Mutating a minibinder against a DUF2203 family protein

The starting design is a 71-residue minibinder that lays a helix and a strand against a DUF2203 family protein from a Nitrososphaerales archaeon. All structures here are computer models, and all effects on binding are predicted from them, not measured.

Target sequence: MSESSVDKNRVQHLEERIKELEAKLAEAESKKETQLLKQKIAQLEATLSKYREELEVAKRKISEMQAPYRDVETKLKEIIGDTGEVTLQYGGYRILILDKHRFPWSQVVELVLDNHFETWLGKENKHLYMCCKPPSE

Starting binder sequence: MSEEDKEFLEITMKLVSDLFGLSPSQLEKIRKRLEYEFKKGDVLVKIKSKKGRKYLYINGELIKAYFFKNQ

Here is the predicted structure of the unmutated complex.
């Protein structure tokens, strides 16, 4: 067999070696990209954990700010009964007056004032309403 | 004044009479003020308490503060 046949075998061996090296390089590049993505995921998870903690602190603070006023809502509903409807609105309570003749106007206002709430009476769409909220101090 | 406005006026006058220690002449002044405000438009009545005093506002204007005797 001539040199041409021996050279053909050398070329084939080198081509196989090049393909092996190309595969190893592609694997190494993919591994680096995976490492970078894992680092990004870890950073995002840390950020998410921080935001969840901040949200829980904020929820706790809101609950603590509301705690002294929960008694007022319960007492309001007890004395108002079916003569009105108490809803939570804008850091306080809105009271829709359903039966203005039976509604305990003085008792309601005394209750909210005893708890240092501010209160307003107005008319909207031919219906009387009362709002109250805790002091803004 | 509409019938709804008259009802609002009377409810407000009853409430003010019950909550504030006012003379008949003071109550009449408040009634006249409310009648005037109802002729102009919507009426908003605000009551707040601070340091043992009650404050009455009609459309944002403070009507003189009064001290209550316990009722």
């Amino acid at each position: 067999m001539s040199e041409s046949s021996v050279d053909k075998n050398r070329v084939q061996h080198l081509e196989e070696r090049i393909k092996e090296l190309e595969a190893k390089l592609a694997e190494a590049e993919s591994k680096k990209e995976t490492q970078l993505l894992k680092q990004k995921i870890a950073q995002l998870e840390a950020t998410l954990s921080k935001y969840r903690e901040e949200l829980e602190v904020a929820k706790r603070k809101i609950s603590e700010m509301q705690a002294p006023y929960r008694d007022v809502e319960t007492k309001l509903k007890e004395i108002i009964g079916d003569t009105g409807e108490v809803t939570l609105q804008y850091g306080g309570y809105r009271i829709l007056i359903l039966d203005k003749h039976r509604f305990p106007w003085s008792q309601v206002v005394e209750l909210v004032l005893d708890n240092h709430f501010e209160t307003w009476l107005g008319k909207e769409n031919k219906h009387l309403y009362m709002c109250c909220k805790p002091p803004s101090e | 004044m509409s019938e709804e406005d008259k009802e609002f006026l009377e409810i407000t006058m009853k409430l003010v009479s019950d909550l504030f220690g006012l003379s008949p002449s003071q109550l009449e002044k408040i009634r006249k003020r409310l009648e005037y405000e109802f002729k102009k438009g919507d009426v908003l009545v605000k009551i707040k308490s601070k340091k043992g005093r009650k404050y009455l506002y009609i459309n944002g204007e403070l009507i003189k503060a009064y001290f209550f005797k316990n009722q």

Below, residues numbered 100 or higher are the target's, and all others are the binder's. The binder's first helix sets Phe8, Ile11, Leu15 and Leu19 against a hydrophobic surface that includes Trp105, Val109, Leu121 and Leu128. Around it, Asp5 and Glu7 form salt bridges with Lys123 and Lys100, and Asp18 hydrogen bonds to Ser106. The binder's first strand pairs with a target strand through backbone hydrogen bonds from Val45 to Leu121 and from Ile47 to Thr119. Each trial mutates the best design so far, called the parent sequence.

Trial 1 combines K46F and K48F, and the variant's affinity is estimated to be far lower than that of the parent sequence. Both lysines lie against the target's Glu118, with Lys46 forming a salt bridge and also touching Trp120. The variant cannot be placed reliably, but removing two positive charges beside a carboxylate is a plausible cause.

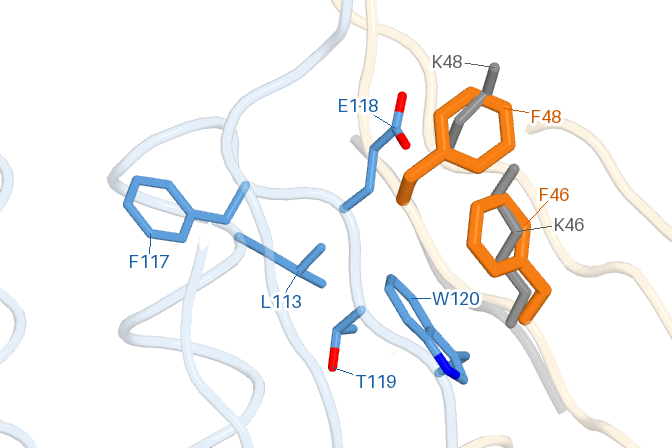
K46F and K48F near target Glu118 and Trp120, with old side chains gray, new ones orange and target residues blue. Throughout, dashed lines are the polar contacts of just the one model drawn; a bond that most other predictions lack is treated as absent in the text.

Once E4D is made in trial 2, the binder is predicted to grip the target much more loosely. Glu4 rests against Lys126, whereas the shorter Asp4 only grazes Lys100, Lys123 and Lys126. Leu15 also loses Ser106 and Leu121. Aspartate keeps the charge, so its shorter reach or weaker preference for helices may be responsible.

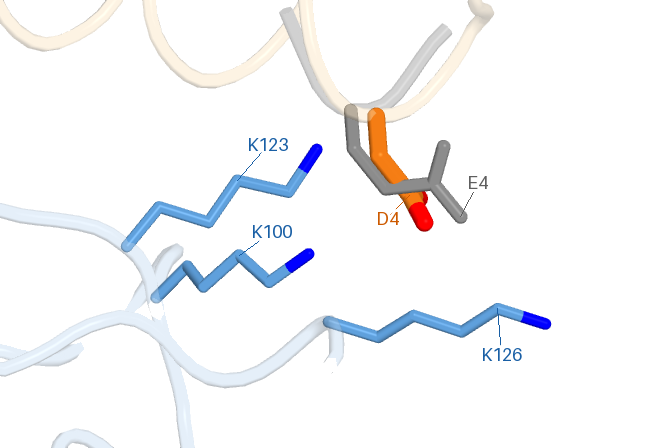
E4D with target Lys100, Lys123 and Lys126.

In trial 3, E4D with L15I sharply lowers predicted affinity relative to the parent sequence. Asp4 trades the Lys126 contact for a salt bridge with Lys100. Ile15 keeps Trp105 and Val109 but gives up Ser106 and Leu121, and the binder's Lys54 leaves Leu113. Since E4D is costly alone, this pair says little about L15I.

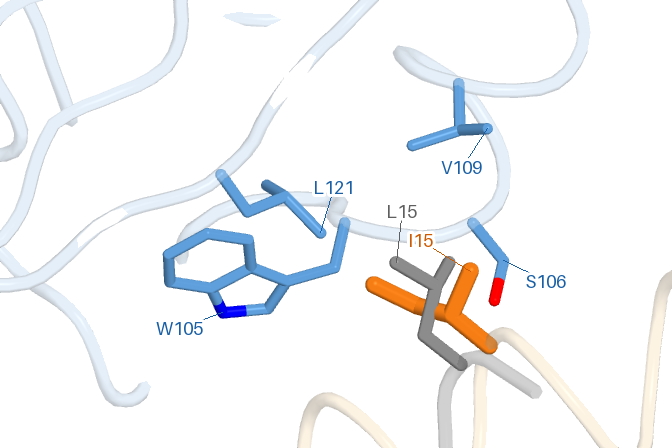
L15I with target Trp105, Ser106, Val109 and Leu121.

Trial 4 pairs E4D with F8V, and modelled binding seems far weaker. In the parent sequence, the Phe8 ring spans Leu121, Gly122, Lys123 and Leu128. Valine probably cannot cover that patch, but there is no dependable model of this complex, and its effect cannot be separated from that of E4D.

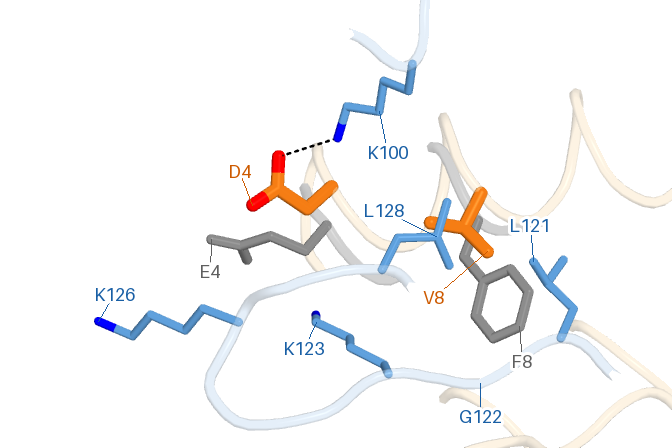
F8V and E4D with target Leu121, Gly122, Lys123, Lys126 and Leu128.

The E4D and L19Y variant of trial 5 has an estimated affinity far below that of the parent sequence. Leu19 normally meets Val109 and Glu110 on the target's helix. Tyrosine might crowd that spot, though the variant's position is uncertain and E4D alone could account for the loss.

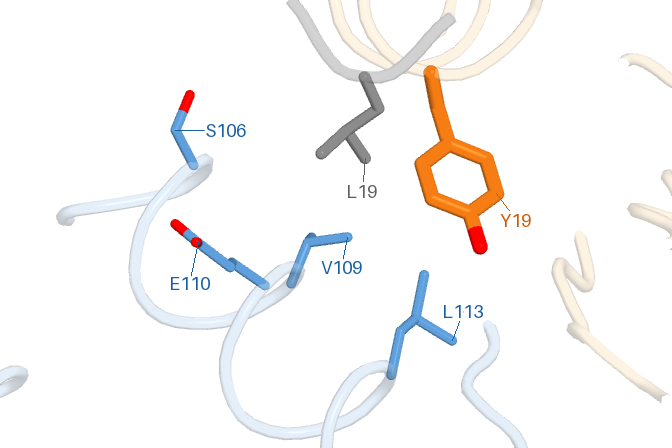
L19Y with target Ser106, Val109, Glu110 and Leu113.

With I47V in trial 6, the binder is expected to hold on much more loosely. Val47 keeps the backbone bond to Thr119 and the contact with Leu113 but no longer reaches Val109. Leu15 loses Ser106, while Lys48 gains a salt bridge with Glu118. The new charge pair apparently cannot make up for thinner hydrophobic packing.

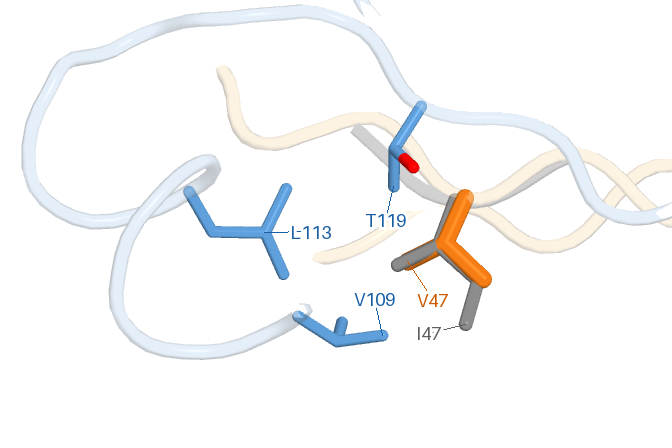
I47V with target Val109, Leu113 and Thr119.

In trial 7, I47M lowers predicted affinity from the parent sequence's baseline. Met47 likewise retains Thr119 and Leu113 and loses Val109. The penalty is smaller than with valine, perhaps because methionine preserves more hydrophobic bulk.

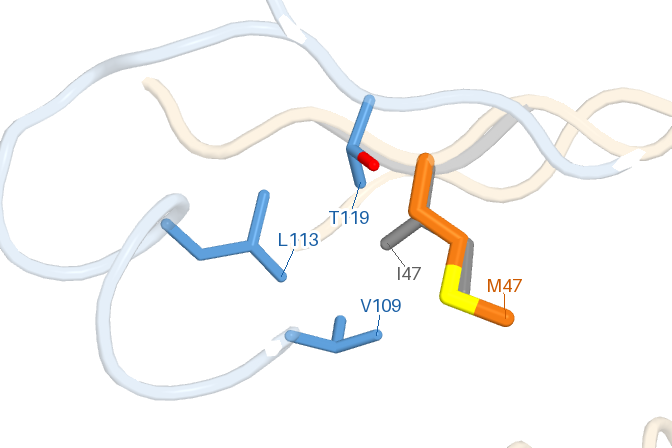
I47M with target Val109, Leu113 and Thr119.

Trial 8 makes F68K, and computed binding strength appears far lower. Neither residue at this binder loop position has a lasting contact with the target, although Leu15 loses Ser106. The contacts do not explain so large a drop, which might arise within the binder's own fold.

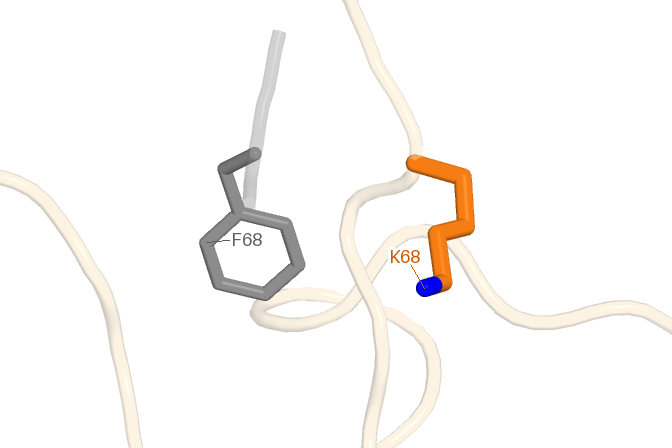
F68K, with the old binder overlaid on the new pose and no target residue near enough to draw.

Trial 9 joins K46F and I47V, and affinity is estimated to fall far below that of the parent sequence. No trustworthy bound arrangement emerges. The pair removes the charge that engages Glu118 and shortens the side chain that reaches Val109, so both mutations may contribute.

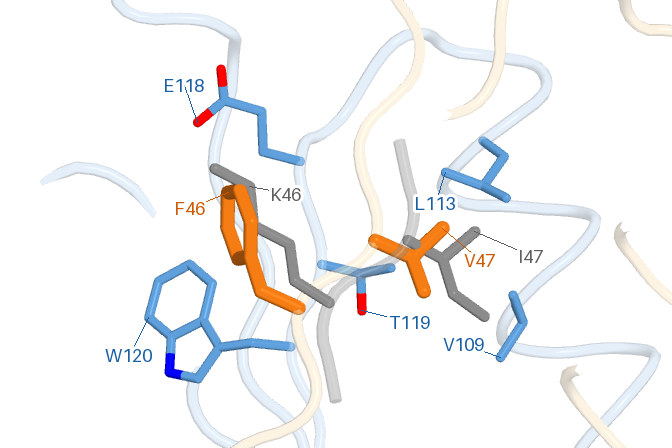
I47V and K46F with target Val109, Leu113, Glu118 and Trp120.

Once V45W and K48N are made in trial 10, the predicted grip is looser. Trp45 keeps the backbone bond to Leu121 and adds packing against Trp105 and Leu121, Asn48 hydrogen bonds to Glu118, and Glu7 gains His101. However, the Asp5 salt bridge breaks, Phe8 loses Gly122 and Leu15 loses Leu121. The bulky indole may win its contacts by displacing the binder's helix, though neither mutation is tested alone.

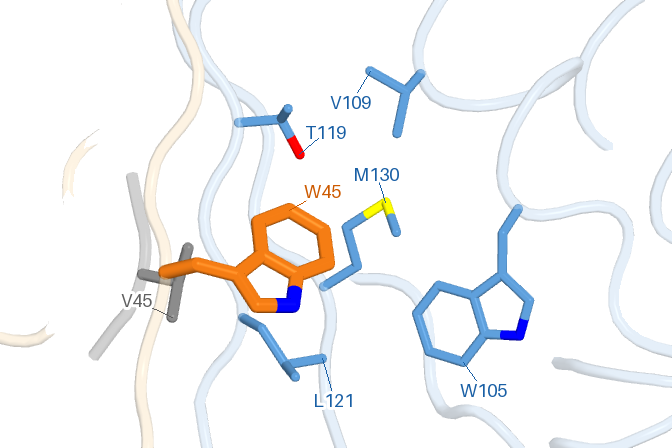
V45W with target Trp105, Val109, Thr119, Leu121 and Met130.

In trial 11, L15T greatly lowers predicted affinity. Leu15 sits amid Trp105, Ser106, Val109 and Leu121. The variant cannot be positioned with confidence, but a smaller side chain bearing a hydroxyl probably suits this mostly nonpolar site poorly.

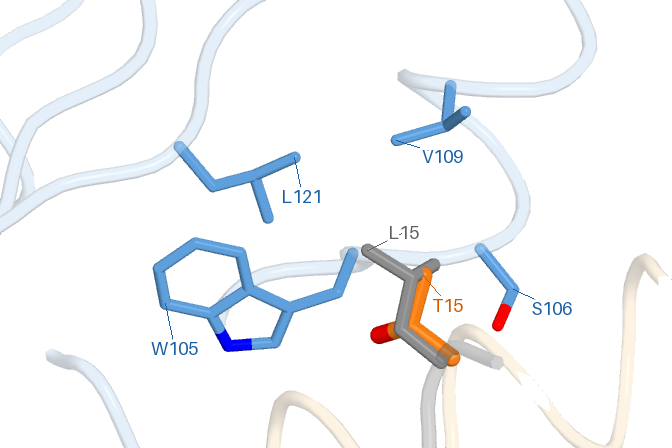
L15T with target Trp105, Ser106, Val109 and Leu121.

Trial 12 makes L15I alone, and modelled binding seems stronger than for the parent sequence. Ile15 holds Trp105 and Val109 while releasing Ser106 and Leu121, and Asp18 now nestles against Ser106. Isoleucine is branched like threonine but fully nonpolar, so hydrophobic fit may matter more than the number of neighbours. The loss in trial 3 now points toward E4D. L15I is carried forward into the parent sequence.

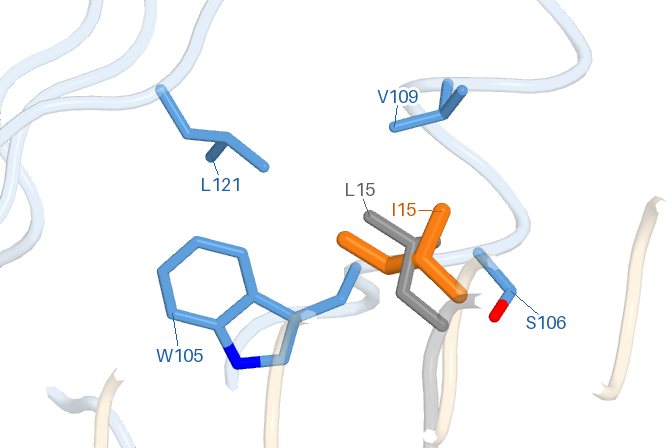
L15I with target Trp105, Ser106, Val109 and Leu121.

For F8L with I47L in trial 13, estimated affinity is close to that of the new parent sequence. Leu8 keeps Leu121 and Gly122 but loses Leu128. Leu47 retains Leu113 and the backbone bond while adding packing against Thr119, and Glu4 picks up Lys126. Gains and losses may cancel, and neither mutation is kept.

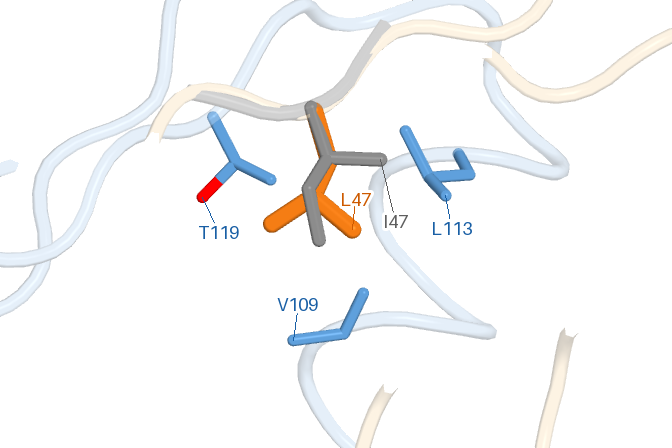
I47L with target Val109, Leu113 and Thr119.

With T12I and I47M in trial 14, the binder is predicted to grip more tightly. Helix position 12 has no persistent target contact before or after, and Met47 meets Leu113 and Thr119 just as Ile47 does, so the contacts leave the gain unexplained. Unlike in trial 7, Ile47 in this parent sequence has no Val109 contact to lose, and Ile12 might help the binder's internal packing. Neither mutation can be credited alone, and both are carried forward.

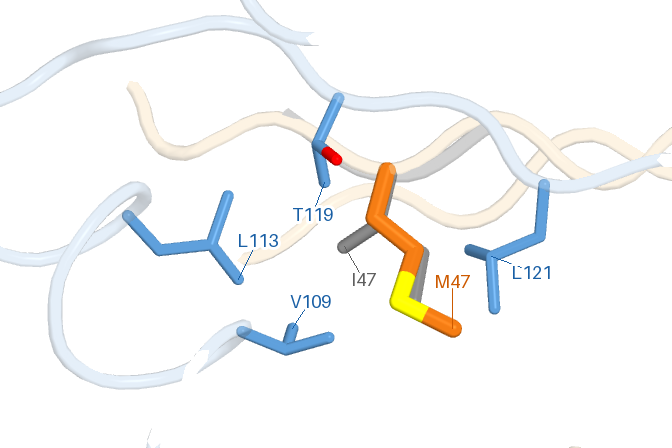
I47M with target Val109, Leu113, Thr119 and Leu121.

Against this updated parent sequence, I11M in trial 15 lowers predicted affinity. Ile11 touches only Trp105, whereas Met11 also reaches Lys100 and Leu128. The wider reach brings no benefit, possibly because a flexible side chain costs more to hold in place.

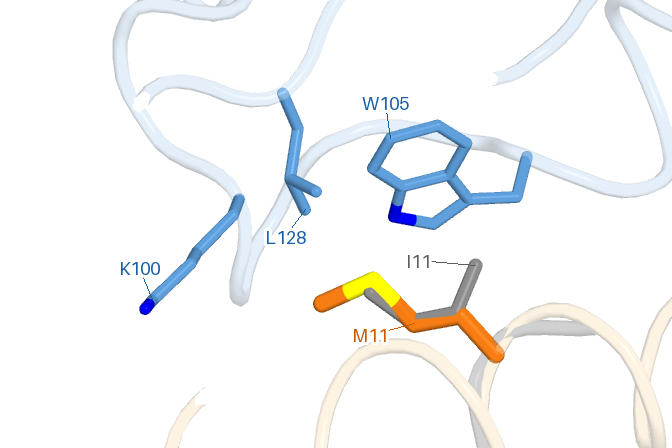
I11M with target Lys100, Trp105 and Leu128.

Trial 16 combines K14S and Q26E, and computed binding strength seems level with the parent sequence. Position 14 only brushes Ser106 with either side chain, and position 26, on the binder's second helix, makes no stable target contact. Both look peripheral, and the parent sequence is unchanged.

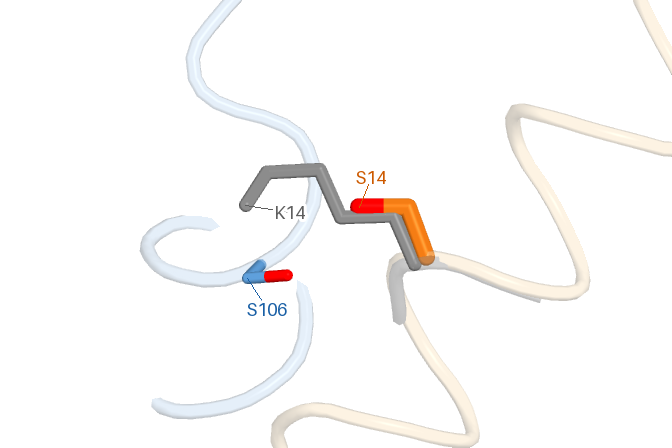
K14S with target Ser106.

In trial 17, the D18H variant's affinity is estimated to be lower than that of the parent sequence. His18 still lies against Ser106 but lacks the hydrogen bond that Asp18 makes. A compact carboxylate is probably the better partner for this serine.

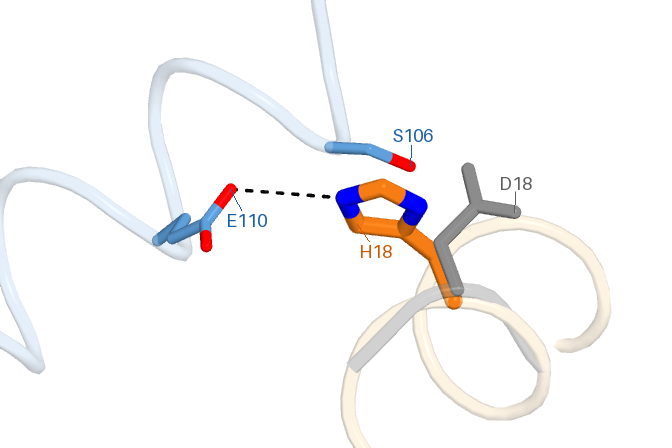
D18H with target Ser106 and Glu110.

The best design overall comes from trial 14. It carries T12I, L15I and I47M and is predicted to bind far better than the starting design, with a confidently modelled interface.

Final binder sequence: MSEEDKEFLEIIMKIVSDLFGLSPSQLEKIRKRLEYEFKKGDVLVKMKSKKGRKYLYINGELIKAYFFKNQ

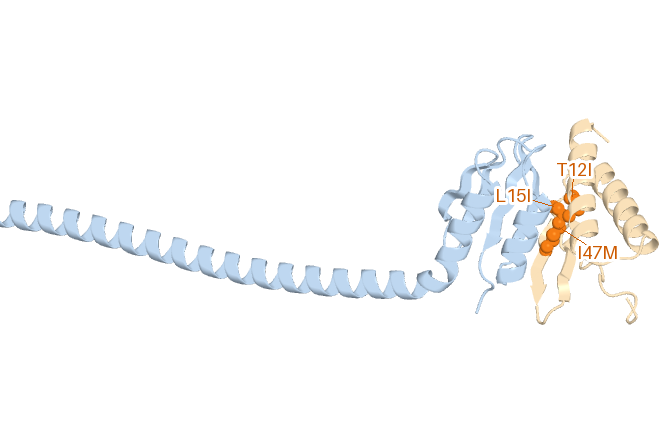
The final complex, with the target pale blue, the binder pale orange and the side chains changed by T12I, L15I and I47M as orange spheres.

The predictions favor a binder helix with a nonpolar face against the target's Trp105, Val109, Leu121 and Leu128. That face has phenylalanine at position 8, isoleucine at 11 and 15, and leucine at 19, although leucine at 8 is tolerated alongside I47L. Acidic residues border it, with Asp5 and Glu7 meeting target lysines and Asp18 bonding to Ser106. On the binder's strand, the favored arrangement keeps the backbone bonds at 45 and 47, lysines at 46 and 48 beside Glu118, and a hydrophobic residue larger than valine at 47 against Leu113. Methionine there is favored only in the company of Ile12 and Ile15.

The predictions argue against aspartate at binder position 4, methionine at 11, threonine at 15, histidine at 18 and phenylalanines in place of the strand's lysines. They also disfavor V45W with K48N, despite its added contacts, and F68K, even though it lies away from the target.